The starting binder, a 65-residue helical minibinder, covered a patch of 26S proteasome non-ATPase regulatory subunit 9 where a short helix lies beside a strand. The patch offered nonpolar side chains, a histidine and exposed backbone groups available for hydrogen bonding. All structures and binding outcomes described here came from computational prediction, not measurement.

Target sequence: MSDEEARQSGGSSQAGVVTVSDVQELMRRKEEIEAQIKANYDVLESQKGIGMNEPLVDCEGYPRSDVDLYQVRTARHNIICLQNDHKAVMKQVEEALHQLHARDKEKQARDMAEAHKEAMSRKLGQSESQGPPRAFAKVNSISPGSPASIAGLQVDDEIVEFGSVNTQNFQSLHNIGSVVQHSEGKPLNVTVIRRGEKHQLRLVPTRWAGKGLLGCNIIPLQR

Starting binder: SREIRRLIRRLQRKIRRLTNSGLKSDMRRMLREIIRMQRSLPDKDIIILLEELEKQMEEDKKVFD

Predicted structure:
Amino acid sequence: MSDEEARQSGGSSQAGVVTVSDVQELMRRKEEIEAQIKANYDVLESQKGIGMNEPLVDCEGYPRSDVDLYQVRTARHNIICLQNDHKAVMKQVEEALHQLHARDKEKQARDMAEAHKEAMSRKLGQSESQGPPRAFAKVNSISPGSPASIAGLQVDDEIVEFGSVNTQNFQSLHNIGSVVQHSEGKPLNVTVIRRGEKHQLRLVPTRWAGKGLLGCNIIPLQR
Amino acid sequence: SREIRRLIRRLQRKIRRLTNSGLKSDMRRMLREIIRMQRSLPDKDIIILLEELEKQMEEDKKVFD
């Protein structure tokens, strides 16, 4: 019951390298758990401030009538489950921080790939995003003569795919930055929605007369 | 937390010098989130996050800026 959310840990598109965004997402999950714990303690407070261990029977052994026994039992159960989830997330945070600090990037990538495989096998029966592709970023400007311009990107294009980066694994511009840096001189498939229509482009990141390898300004879209 | 303040100031200065507005905005957002994490993580972990964010920013600067 504690984790029904289908969370794809795909914040690192570089062979499973742990990033700052991965830690931030775990910390957001931790905060969500803490808020749920507080909400369940608020339920107990509304039930005469009953604790986790106070009897649910009166002095004669009959069920108490002064509190909602269903709400109390449910809140107590939820708190226990959420406290276990909190411990698990804090362990994941600690492990992610150790991996972030580690010097052996190749070993780190291998370990993360194994963890991703296990997480994916546990989400049996969950559908991946099946709706229309949702854009994760938008092109805000394009420099003339740039690799982005040559590829056919246009202002207001909404990006749904950028190499290996997609809506499910995008967390920050660093995801795009990493793919581009590893693809200098090599074509990347870029898919955009333009005026409601899908366009598939090939972009070759390269040095050019301007700055960087792309020559465009990309703004992440919220959710 | 003197070290944390120093790291945050350094990062803020580097972010201000970025010319790509998308990267600048994204870096500011991520820094703000790390600052918020101070309430939940020990200082040593916050320092690790700040140093790694700076490394990511320098890498992404080569791509975008």

Each candidate was made by mutating the incumbent, the best binder up to that point, and was compared with it.

## Candidate 1: N20H, G22H, R36D

This candidate ranked worse than the starting design and was dropped. Binder Asn20, in a loop, and Gly22, early in helix 2, had hydrogen-bonded to the target's Cys216 backbone and Asn217, respectively. His20 bonded instead to target Asn217 and Ile218, while His22 lay against Ile219 and Pro220. Binder Ser21 and Asp26 also lost their hydrogen bonds, suggesting that the larger rings disturbed a close polar fit. Position 36 had no stable contact either way.

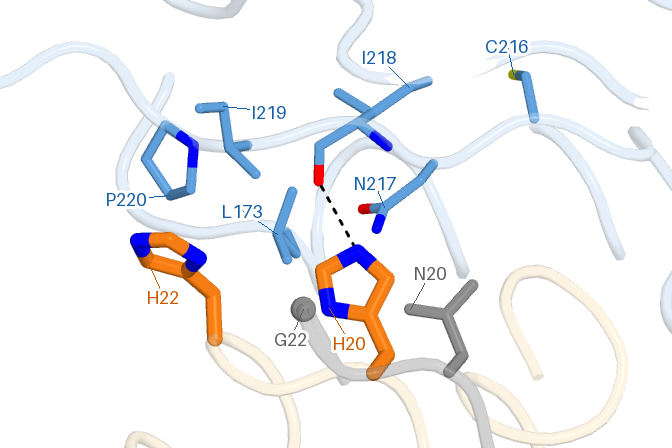
N20H and G22H near target Cys216 to Pro220, with old side chains gray, new ones orange and target residues blue. In every panel, a dashed line is a polar contact in that particular model; only those that persist from model to model count as bonds in the text.

## Candidate 2: E33I, L53Y, K55L

The predicted effect was positive, and this became the incumbent. Binder Ile33 in helix 2 met target Gln24, and Tyr53 in helix 3 met target Val20, where neither predecessor had held a contact. Position 55 remained free, while binder Asp26 gained contact with target Pro220. Extra buried surface may explain the gain, though no mutation was tested alone.

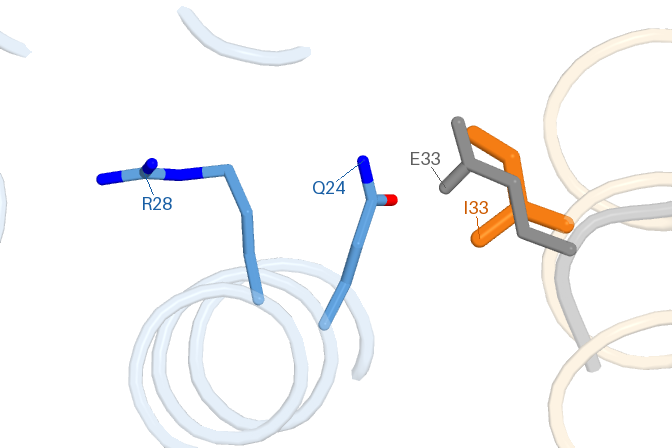
E33I beside target Gln24 and Arg28.

## Candidate 3: D26S, M30N, D60N

These mutations were predicted to impair binding severely and were discarded. Binder Asp26 had hydrogen-bonded to the backbone of target Leu173, Met30 had rested against target Ser21 and Ser172, and Asp60 in helix 3 had bonded to target His174. The candidate could not be placed reliably, so the cost of removing the carboxylates and the nonpolar methionine could not be apportioned.

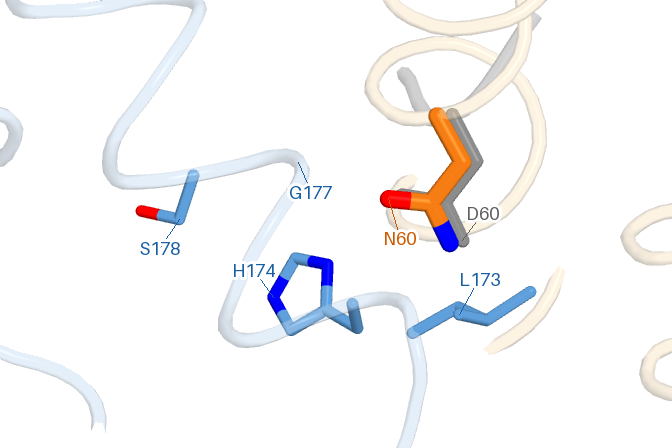
D60N with target Leu173, His174, Gly177 and Ser178.

## Candidate 4: D26E, I33E, I34V

In silico, this candidate underperformed by a wide margin, and the incumbent stayed. Binder Glu26 kept the bond to target Leu173 and added one to Ser172, but lost Pro220. Further along helix 2, Glu33 left target Gln24, and the shorter Val34 no longer reached target Val20. Lost packing plausibly outweighed the added hydrogen bond.

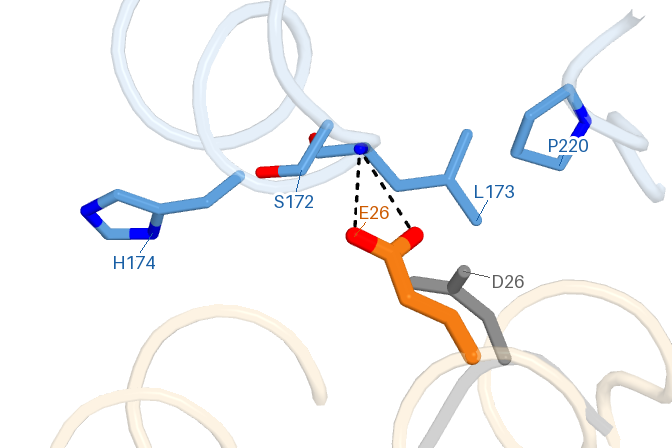
D26E near target Ser172, Leu173 and Pro220, with the old binder laid onto the new pose.

## Candidate 5: L41I, D45E, L49A

The candidate ranked far worse and was set aside. In the binder's second loop, Ile41 exchanged target Met27 for Val93. In helix 3, Glu45 lost target Leu97, and Ala49 only grazed target His101, whereas Leu49 had contacted Val23 and Leu97. Binder Met37 and Ile48 lost contacts too, suggesting looser nonpolar packing along the target's helices.

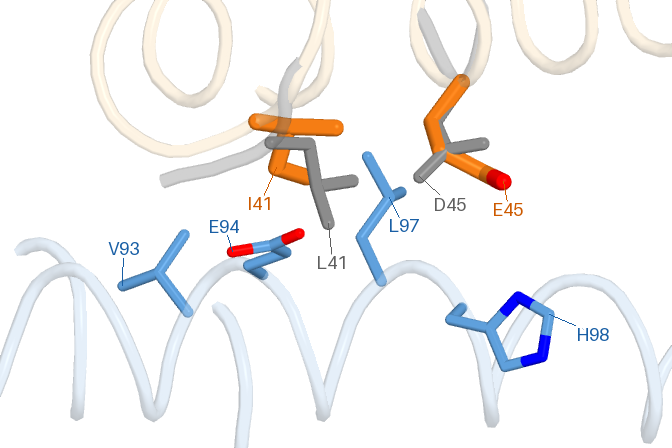
L41I and D45E near target Val93 and Leu97, with the old binder laid onto the new pose.

## Candidate 6: D26N, I33L, F64W

The predicted effect was strongly negative, so nothing was kept. Binder Phe64, at the end of helix 3, had nestled among target Leu173, Ile176, Gly177 and Leu214, a site that might be too tight for tryptophan. However, Asn26 also removed the charge facing target Leu173, and Leu33 reshaped the side chain facing target Gln24. No dependable complex emerged to separate these possibilities.

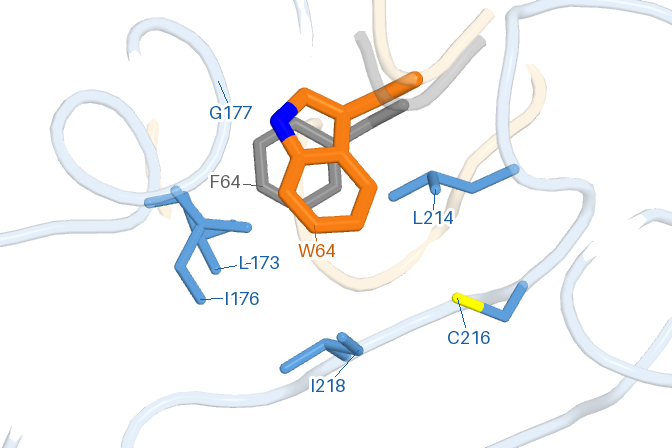
F64W among target Leu173, Ile176, Gly177 and Leu214.

## Candidate 7: L23F, E59V

This pair underperformed in silico and was not retained. Binder Leu23 in helix 2 had leaned on target Leu173, whereas Phe23 merely brushed Leu173 and Ile218. Val59 in helix 3 preserved the contact with target Gln181, but binder Tyr53 lost target Val20. The rigid phenyl ring may have fitted less closely than leucine.

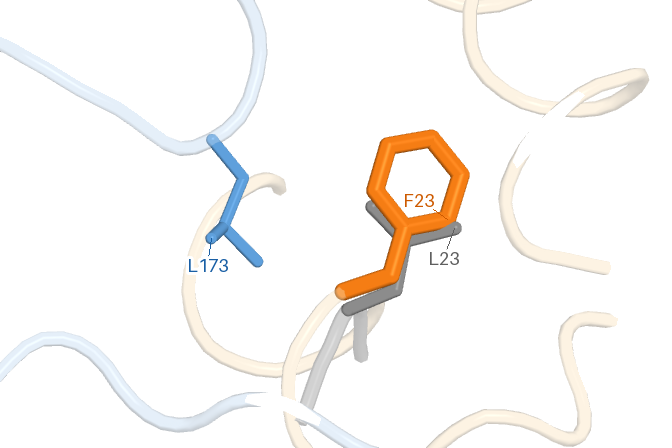
L23F beside target Leu173.

## Candidate 8: I33E, D45S, Q56E

Predicted to improve binding, this candidate replaced the incumbent. Binder Glu56 in helix 3 kept glutamine's contact with target His174, added contact with Val20 and hydrogen-bonded to its backbone, a role well suited to a carboxylate. The restored Glu33 formed a salt bridge with target Arg28, which it had not done in candidate 4. These gains apparently outweighed Ser45's fainter contact with target Leu97, binder Tyr53's loss of target Val20, and binder Arg29's approach to the like-charged target Arg28.

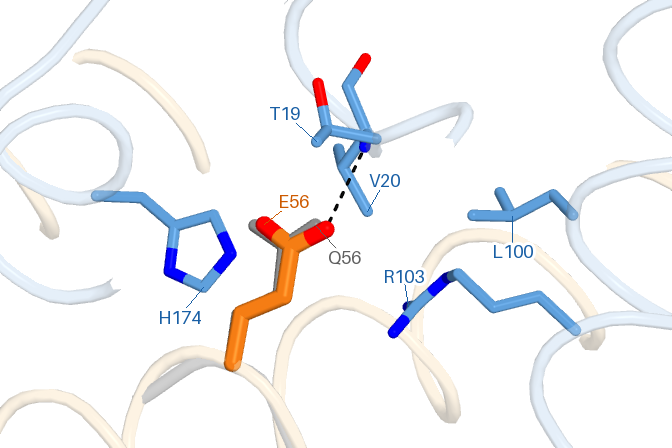
Q56E with target Thr19, Val20 and His174.

## Candidate 9: N20D, E52L, E59R

The ranking fell sharply, and the incumbent stood. In helix 3, binder Glu52 and Glu59 had formed salt bridges with target Arg103 and Lys107, pairings that leucine and arginine cannot reproduce. Asp20 lacked the amide donor with which asparagine had probably bonded to the target's Cys216 backbone. Any of these could have mattered, as the binder's placement was uncertain.

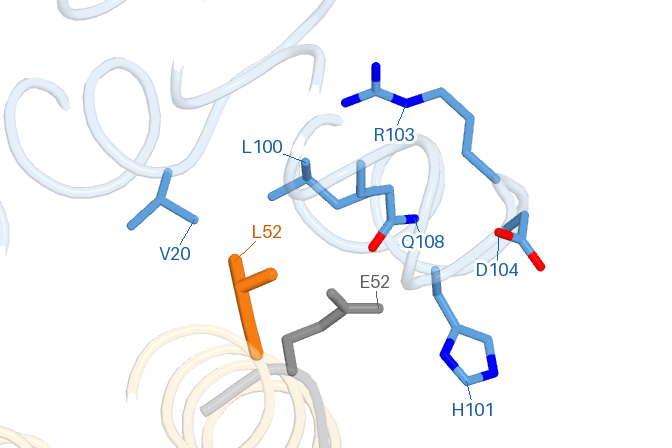
E52L near target Leu100, Arg103 and Asp104.

## Candidate 10: S40E, L41Y

A large negative effect was predicted, and both mutations were rejected. Binder Ser40, ending helix 2, had hydrogen-bonded to target Lys30, and Leu41 had lain against target Met27. Glutamate might have complemented the lysine, but both replacements added bulk. Crowding was a possible cause, with no trustworthy pose to confirm it.

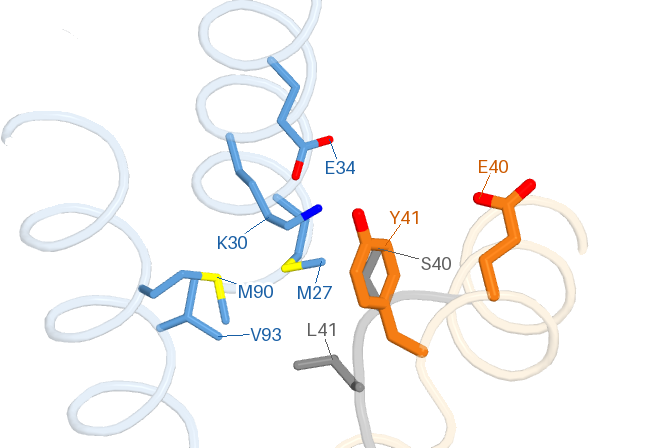
L41Y and S40E near target Met27 and Lys30, with the variant laid onto the earlier design's pose.

## Candidate 11: Y53L, L55Q

This candidate outperformed the incumbent in silico and succeeded it. Binder Tyr53 had by then only skimmed target Val20, while the restored leucine sat against it, an aliphatic match. Binder Met30 also regained target Ser21. Position 55 stayed peripheral, moving from near target Asp104 to near Arg103 and Lys105, charged surroundings that probably suited glutamine better than leucine.

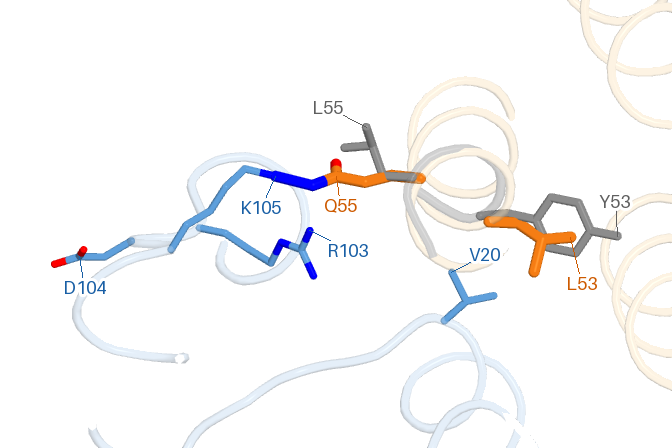
L55Q and Y53L with target Val20, Arg103, Asp104 and Lys105.

## Candidate 12: R29D, L41E, D60Y

These mutations ranked much worse and went no further. Binder Arg29 in helix 2 had been marginal, near target Gln171 and Ser172. Glu41 put a charge where leucine had met target Met27, and Tyr60 replaced the carboxylate bonded to target His174 with a bulky ring. Both seemed poor matches, although the complex was too uncertain to show this.

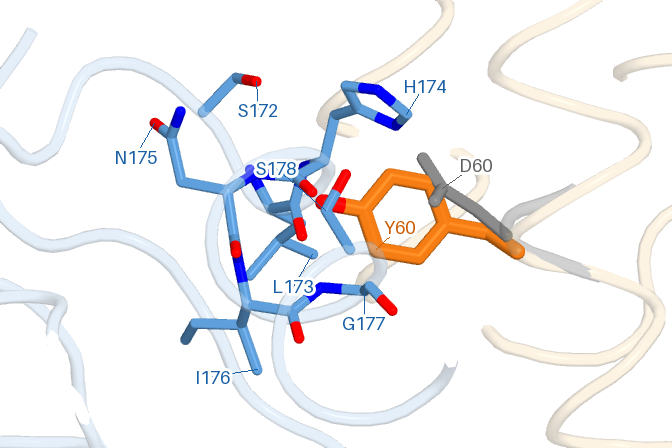
D60Y near target Leu173, His174 and Gly177, with the variant laid onto the earlier design's pose.

## Candidate 13: S21D, G22L, E33K

Binding was predicted to suffer greatly, leaving the incumbent in place. Binder Asp21 and Leu22 lost the hydrogen bonds to target Asn217, with Leu22 meeting Ile219 instead. Binder Asn20 and Asp26 lost their bonds to the target backbone, echoing candidate 1 and suggesting that bulk at position 22 disrupted this network. Lys33 still touched target Gln24 but could not pair with Arg28.

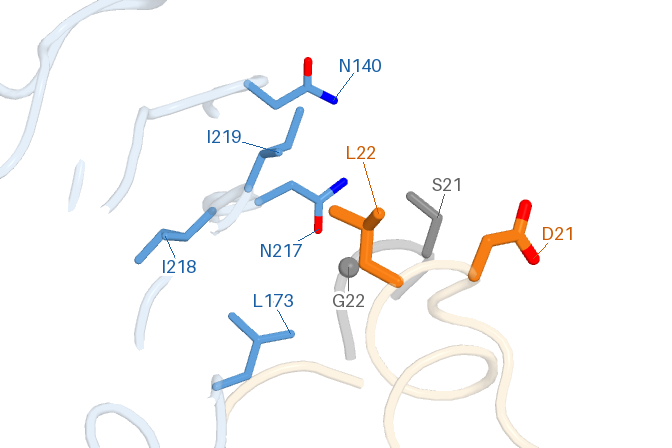
G22L and S21D near target Asn217, Ile218 and Ile219.

## Candidate 14: E33Q, S40W, D65N

The candidate underperformed heavily in silico and was abandoned. Binder Gln33 kept target Gln24 but lost the Arg28 salt bridge. Trp40 gained contact with target Met27 and a hydrogen bond to Glu31, where serine had made little contact, and terminal Asn65 remained marginal near target Lys211 and Gly212. The lost charge pairing may have contributed, but the contacts did not explain so large a drop.

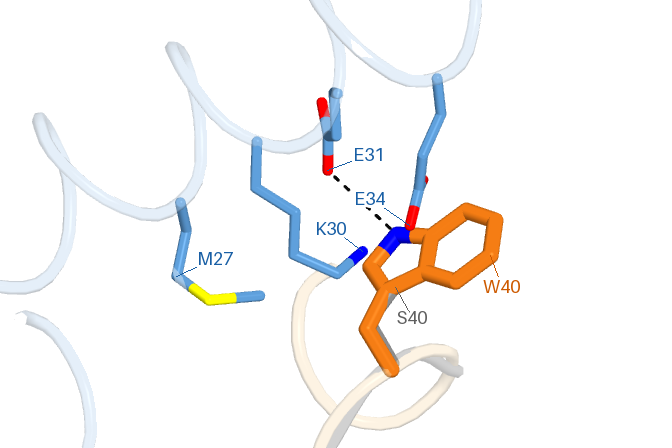
S40W with target Met27, Lys30 and Glu31.

## Candidate 15: L23Y, D26N, V63M

This combination ranked far below the incumbent and was not adopted. Binder Val63 in helix 3 had fitted against target Gly177, Val180, Gln181 and Leu214, with a backbone hydrogen bond to Leu213. The binder shifted: Met63 held no stable contact, Tyr23 and Asn26 left target Leu173, and binder residues 20 to 22 lost their hydrogen bonds to the target strand. Methionine may have been too long, but its effect was not isolated.

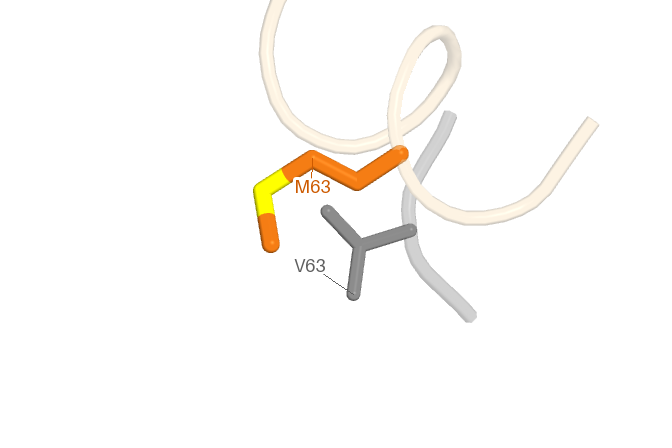
V63M, with the old binder laid onto the new pose and no target residue close enough to be drawn.

## The resulting design

Candidate 11 was the best overall, ranking far better than the start, with a confidently predicted interface. After the reversions at positions 33 and 53, its net mutations were D45S, K55Q and Q56E.

Final binder: SREIRRLIRRLQRKIRRLTNSGLKSDMRRMLREIIRMQRSLPDKSIIILLEELEQEMEEDKKVFD

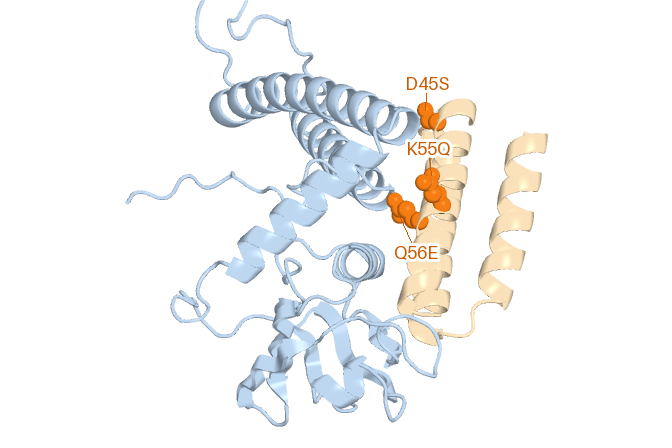
The whole final complex, with the target pale blue, the binder pale orange and side chains that differ from the start as orange spheres.

## What the predictions favored

The predictions favored small polar residues and glycine against the target's Cys216 and Asn217, supplied by binder Asn20, Ser21 and Gly22. They favored binder carboxylates at Asp26 for the target's Leu173 backbone, Asp60 for His174, Glu56 for the Val20 backbone, Glu33 for Arg28 and Glu52 for Arg103.

Nonpolar side chains carried most of the remaining interface. Binder Val63 and Phe64 fitted around target Gly177 and Leu214, while binder Met30, Ile34, Met37, Leu41, Leu49 and Leu53 covered the helical surface bearing target Val20, Val23, Met27 and Leu97.

The changes to avoid were added bulk at binder positions 22, 23, 40, 63 and 64, trimming of Ile34 or Leu49, and replacement of Asp26, Leu41 or Asp60. Because mutations always came in groups, these preferences were inferences rather than isolated effects.